Side-chain swaps in a minibinder against ketosteroid isomerase

The target was a ketosteroid isomerase from Bacteroidota.

Target sequence: MTAKELLLEYLQNIQNPQRVAELFAEDGAIELPYFKSVNIPPRYQGKKEIETFISDLLEQAPTFEFINIKVLIETPEQVFAEYEINTVFNGKPYKQLYMGRLVSKNGKIVLLREACDTVPIERLKN

Starting binder sequence: MIKISEEELQALVKKARDPAFAAVYENLKEFKEQARRAGYSEGFLEEVERLRHRYLVLFLEKLAQ

Structure prediction before any mutation:
């Protein structure tokens, strides 16, 4: 699978934590580098941590779904894309734009590094 | 085309306190560096840099408001 195919599979299967974890290499990671500024771990490495992260996300946002996917640049090994959510998180409206880079190796995700605005996240805490 | 050194840009990013832009800008720099190591053409690397520049323009427009 190319980087683009892996990204689309990840986005389309976000409701299935086991399938998401399967897409990653054994040492693959999800990173959201500015999460630490809102007291959330900025890195989840390995299939088990990733599966748990997605499971915890779905407990808080049961209808979590990516929409408006735009692939901006790609090679077989990397993809950079924008994608959105418009969901309910712990009973509150939550909208976000993600800007993600996915790196693949041997048909698996080794890095998914996402940027997003932390202001909407801070509003969820209140 | 706006030209800023990488050092000047990093200082501006830090000052502006815009975490989403900072993350995107660094992410695309790493995209370009990995593509260069993989042997992609200078034309393709310029394409990545044009995308990176689009985010810089959007960021500067945000600061001007």
């Amino acid at each position: 699978m190319t980087a683009k195919e892996l990204l689309l599979e990840y986005l389309q299967n976000i409701q299935n934590p086991q399938r998401v974890a399967e897409l990653f290499a054994e040492d693959g990671a999800i990173e959201l580098p500015y999460f630490k500024s809102v007291n959330i771990p900025p890195r989840y490495q390995g299939k088990k941590e990733i599966e748990t992260f997605i499971s915890d996300l779905l407990e808080q946002a049961p209808t979590f779904e990516f929409i408006n996917i735009k692939v901006l640049i790609e090679t077989p090994e990397q993809v950079f894309a924008e994608y959105e959510i418009n969901t309910v998180f712990n009973g509150k409206p939550y909208k976000q734009l993600y800007m993600g880079r996915l790196v693949s190796k041997n048909g698996k995700i080794v890095l998914l590094r996402e940027a997003c605005d932390t202001v909407p996240i801070e509003r969820l805490k209140n | 085309m706006i030209k800023i050194s990488e050092e000047e840009l990093q200082a501006l990013v830090k000052k502006a306190r815009d975490p989403a832009f900072a993350a995107v800008y660094e992410n695309l720099k790493e995209f370009k560096e990995q593509a260069r190591r993989a042997g992609y053409s200078e034309g393709f690397l310029e394409e990545v840099e044009r995308l990176r520049h689009r985010y810089l323009v959007l960021f500067l427009e945000k600061l001007a408001q």

All structures and binding outcomes described here were predicted by computation, and none was measured in an experiment.

1. The first mutant carried Y40F, in a loop of the binder. Y40 lay against target T75 and E77 and formed a hydrogen bond to E77. The predicted effect was neutral, and the starting design remained the parent sequence. Phenylalanine, lacking the hydroxyl, lost E77 but kept T75, which binder F31 now also touched. The hydrogen bond therefore seemed to contribute little that ring packing could not replace.

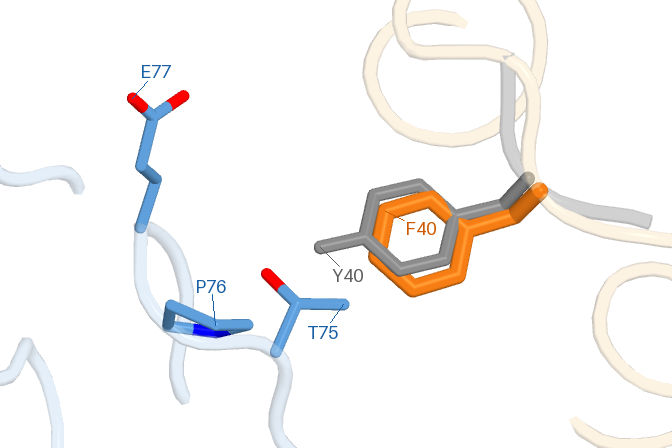
Binder swap Y40F beside target T75, P76 and E77, with the old side chain in gray, the new one in orange and the target residues in blue. Throughout, dashed lines are the polar contacts of just the one model drawn; the text follows the consensus of the predictions, so the two can differ.

2. P19R replaced a proline in binder helix 2 that rested against target Y34. The predicted effect was strongly positive, and this mutant became the parent sequence. Arginine kept the Y34 contact, reached target T118, formed hydrogen bonds to S37 and T118, and made a salt bridge with E122. Nearby, binder A20 gained contact with target D117, and binder A23 with target P33. A long, positively charged side chain probably suited this site because it could lie along the tyrosine and still reach polar and acidic groups. Removing proline's constraint on the backbone may also have helped.

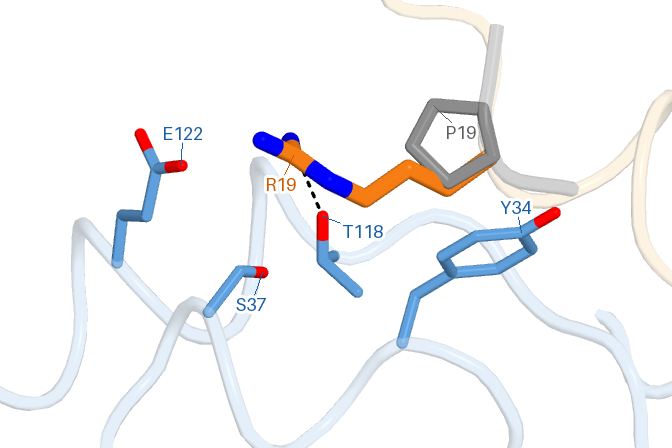
Binder swap P19R with target Y34, S37, T118 and E122.

3. Further along helix 2, Q34D changed a binder glutamine that touched target Q78 and was hydrogen-bonded to R101. This swap had an essentially neutral predicted effect and was not kept. Aspartate formed a salt bridge with R101 but no longer touched Q78, so the new charge pair may simply have offset what was lost.

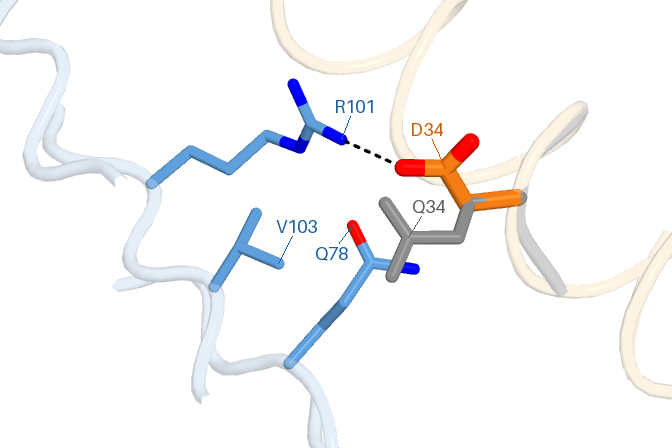
Binder swap Q34D with target Q78, R101 and V103.

4. The next mutant, F31T, altered a helix 2 residue that sat among target I73, E74, Q78, V79, F80 and R101, with a backbone hydrogen bond to Q78. Its predicted effect was strongly negative. The mutant could not be placed reliably on the target, so its contacts were unknown. A small, polar, β-branched threonine probably could not fill the space that the phenyl ring had occupied. F31 was retained.

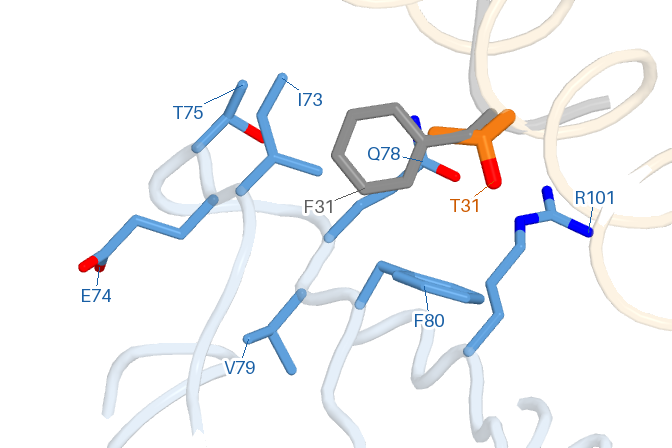
Binder swap F31T, overlaid on the parent's pose, with target I73, E74, T75, Q78, V79, F80 and R101.

5. R54I lay in binder helix 3, where the arginine had no persistent contact with the target. Here the predicted effect was positive, and the parent sequence became P19R/R54I. Isoleucine made no persistent contact either, and the changes appeared elsewhere. Binder V13 met target Y34, and binder D18 settled against target D117 despite their like charges, while binder R19 lost its hydrogen bonds to target S37 and T118 and its packing against T118. These contacts did not readily explain the gain. An indirect effect on how the binder's helices sat together was one possibility.

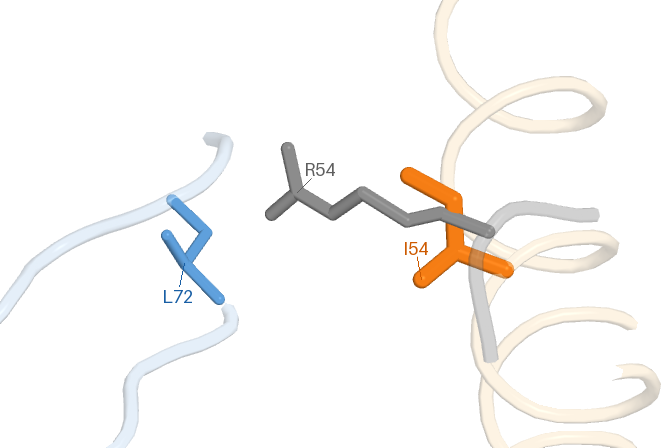
Binder swap R54I with target L72.

6. A20I enlarged a helix 2 alanine that, in the parent sequence, fitted against target A115 and C116. The swap had a large negative predicted effect and was dropped. Isoleucine kept both neighbors and added target M99 and D117, while binder F31 picked up target T75 and binder Y55 picked up target L72. However, binder V13, D18 and F21 lost their respective contacts with target Y34, D117 and M99. The extra bulk probably acted as a wedge, gaining contacts for itself at the expense of the surrounding fit.

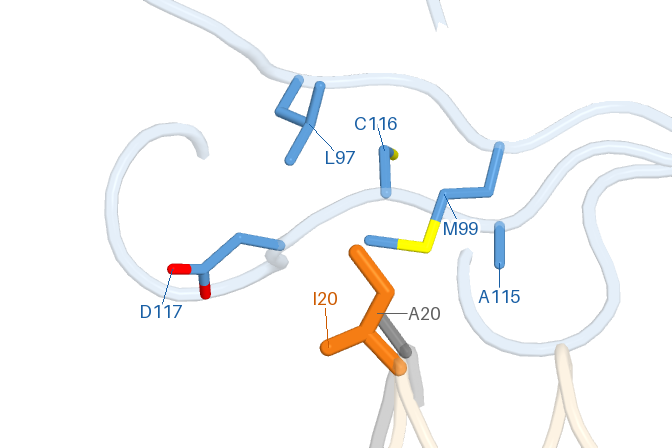
Binder swap A20I with target L97, M99, A115, C116 and D117.

7. R19W returned to binder position 19 in helix 2, where the arginine's steady contact was by now with target Y34 alone. The predicted effect proved strongly negative, so R19 stayed. W19 had a backbone hydrogen bond with Y34 in place of the earlier packing. Binder F31 gained target T75, but binder V13, D18 and A20 came away from target Y34, D117 and A115, respectively. Size alone thus seemed not to explain arginine's advantage over proline. Its flexibility or its charge, both absent in tryptophan, probably mattered.

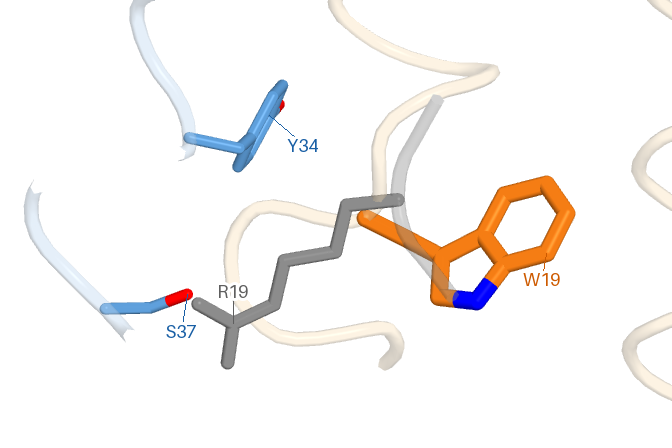
Binder swap R19W with target Y34 and S37.

8. In the binder loop before helix 2, R17G removed a side chain that leaned on target V119. A strongly negative predicted effect followed, and the parent sequence was unchanged. No dependable arrangement of the complex emerged. Loss of the V119 contact was a plausible cause, and glycine may also have loosened the loop.

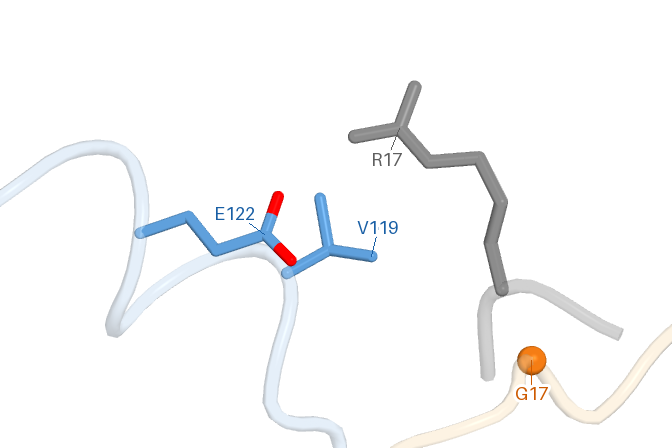
Binder swap R17G, overlaid on the parent's pose, with target V119 and E122.

9. E30D shortened an acidic side chain in binder helix 2. E30 had formed salt bridges with target R101 and R113 in the starting design, but in the parent sequence it only grazed them and Q78. The predicted effect was negative by a wide margin, and E30 was kept. Aspartate made a salt bridge with R113, while binder A20 lost contact with target A115. The contacts gave little explanation for so large a drop. Aspartate's lower helix propensity, or a shift needed to bring the shorter side chain to R113, may have contributed.

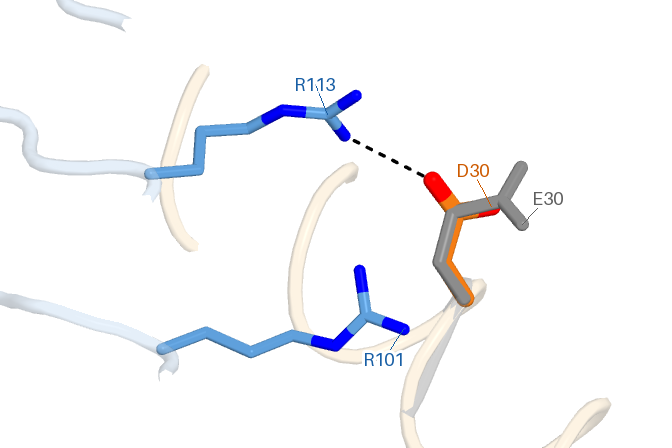
Binder swap E30D with target R101 and R113.

10. The mutant L51Y changed a helix 3 leucine that nestled against the hydrophobic target residues L72, I73 and F80. Its predicted effect was strongly negative, and it was set aside. The binder's position on the target became uncertain, leaving no new contacts to interpret. Tyrosine was probably too long and rigid for this spot, and its hydroxyl may have lacked a partner among nonpolar neighbors.

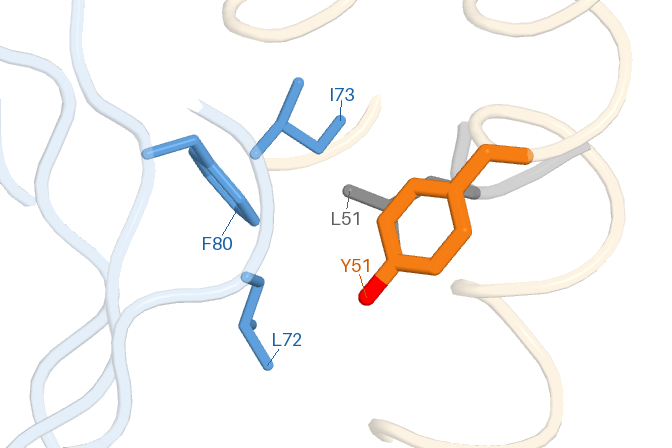
Binder swap L51Y with target L72, I73 and F80.

11. Q34N shortened the helix 2 glutamine that lay against target Q78 and bonded to R101, while preserving its amide. This time the predicted effect was negative, and Q34 remained. Asparagine touched Q78 and formed a hydrogen bond with it, but lost R101. Binder N27 also exchanged a hydrogen bond to target R113 for a backbone hydrogen bond with R101. Together with Q34D, this suggested that a short side chain was tolerated at position 34 provided that it still engaged R101, as the charged aspartate had.

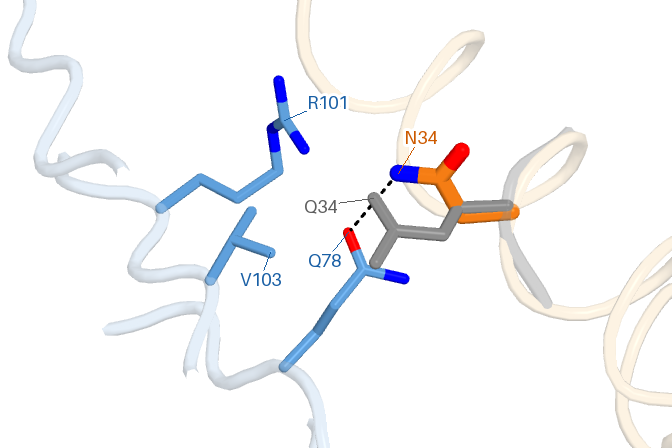
Binder swap Q34N with target Q78, R101 and V103.

12. A35S added a hydroxyl to a helix 2 alanine that only brushed target Q78. The predicted effect was large and negative, so the swap was not carried forward. Serine formed a hydrogen bond to Q78, and binder A22, A23 and Y55 gained contacts with target Y34, A115 and L72, respectively. Meanwhile, binder V13 left target Y34 and binder D18 moved away from target D117. The new bond may have drawn the binder into a less favorable position, although the contacts did not establish this.

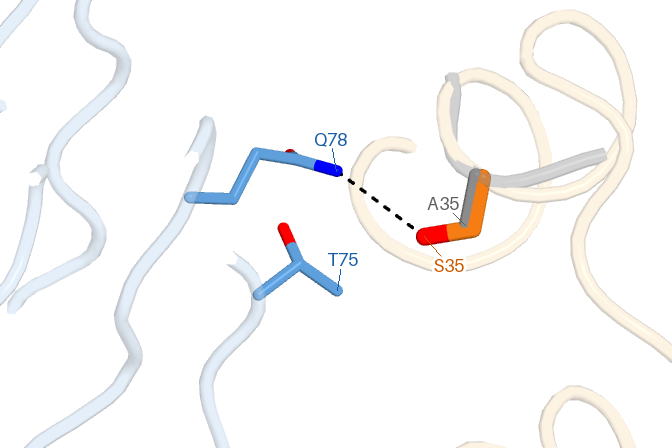
Binder swap A35S with target T75 and Q78.

13. F31Y added a hydroxyl to the helix 2 ring surrounded by target I73, E74, Q78, V79, F80 and R101. For this mutant the predicted effect was strongly negative, and F31 stayed in the parent sequence. As with threonine, the modelled complex was too uncertain to read. An aromatic ring was apparently not sufficient, and the site probably lacked either room or a hydrogen-bonding partner for a polar tip.

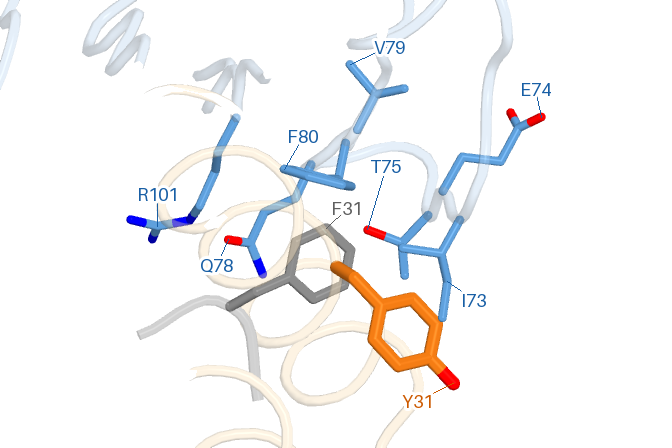
Binder swap F31Y, overlaid on the parent's pose, with target I73, E74, T75, Q78, V79, F80 and R101.

14. R17Y put an aromatic ring in place of the binder loop arginine that contacted target V119. The predicted effect came out strongly negative, and the mutant was discarded. Tyrosine found no lasting partner on the target, and binder V13 and D18 separated from target Y34 and D117. Since a large side chain also fared poorly, the flexibility of glycine seemed unlikely to be the whole explanation at this position.

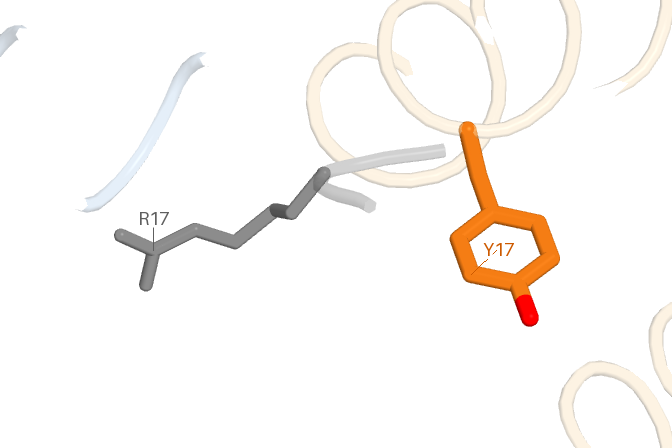
Binder swap R17Y, with the parent binder overlaid on the mutant's pose and no target residue near enough to draw.

15. R17V placed a short hydrophobic side chain at the same loop position, where arginine had reached target V119. It too had a strongly negative predicted effect, leaving the parent sequence as it was. Valine did not stay in contact with the target, and binder V13 and D18 again lost target Y34 and D117. Taken together, the glycine, tyrosine and valine mutants suggested that arginine's reach, perhaps aided by its charge near an acidic stretch of the target, held this loop in place.

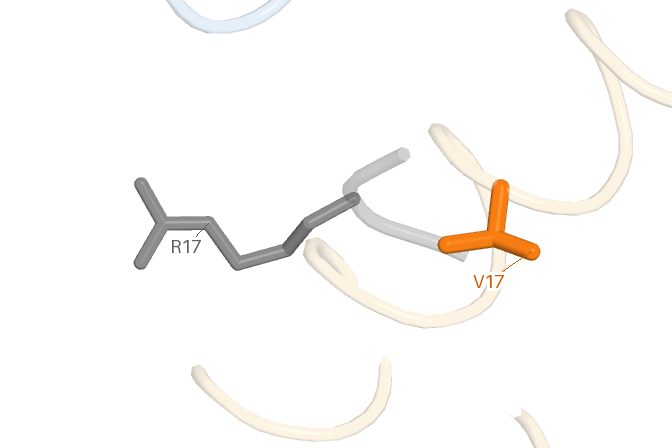
Binder swap R17V, with the parent binder overlaid on the mutant's pose and no target residue near enough to draw.

16. N27W replaced a helix 2 asparagine that lay against target R101 and R113 and formed hydrogen bonds to both, including to the backbone of R113. The predicted effect was strongly negative, and N27 was retained. Tryptophan spread across target P33, R113, E114 and A115 but made none of those hydrogen bonds, and binder V13 lost target Y34. Broader packing probably could not make up for a small amide fitted to specific polar partners.

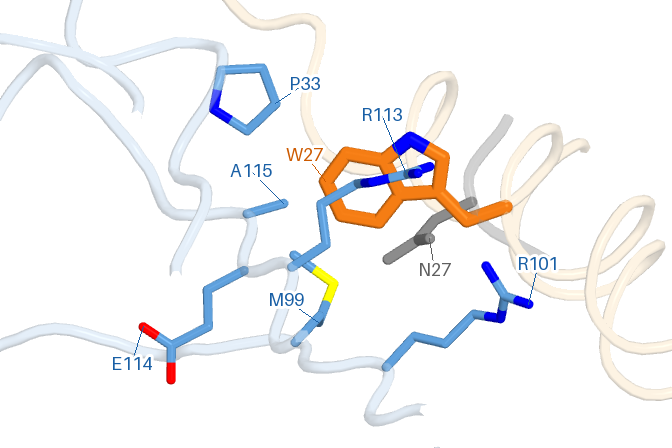
Binder swap N27W with target P33, M99, R101, R113, E114 and A115.

The best design overall was P19R/R54I. Its predicted binding was far better than that of the starting design, and its interface was modelled with confidence.

Final binder sequence: MIKISEEELQALVKKARDRAFAAVYENLKEFKEQARRAGYSEGFLEEVERLRHIYLVLFLEKLAQ

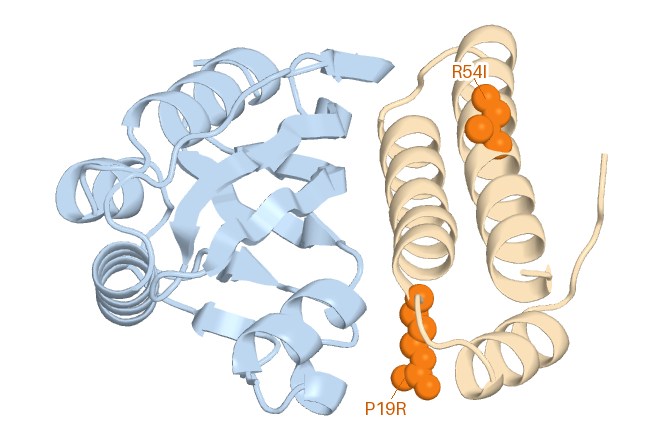
The whole final complex, with the target in pale blue, the binder in pale orange and the side chains changed by P19R/R54I as orange spheres.

Against this target, the predictions favored a closely fitted hydrophobic core. Binder V24, L28, F31, F44, V48, L51 and Y55 covered the target surface around L72, I73, F80 and M99. Of these, only positions 31 and 51 were varied. Phenylalanine was strongly preferred to threonine or tyrosine at 31, and leucine to tyrosine at 51.

Beside that core, the predictions favored polar partners for target R101 and R113: asparagine at binder position 27, and glutamine or aspartate, rather than asparagine, at 34. Glutamate was preferred to aspartate at binder position 30, despite its slight contact. Alanine suited binder positions 20 and 35, whereas position 40 accepted either tyrosine or phenylalanine.

Near target Y34 and the stretch from D117 to E122, the predictions favored long, flexible, positively charged arginines at binder positions 17 and 19. Isoleucine was preferred to arginine at binder position 54, apparently for indirect reasons. The swaps to avoid were those that changed the fit of the core, added bulk at closely fitted sites or removed either of the arginines at 17 and 19. A new hydrogen bond or salt bridge did not by itself improve predicted binding, and many unfavorable mutants shared the loss of the contact between binder V13 and target Y34, even when the swap lay far away in the sequence.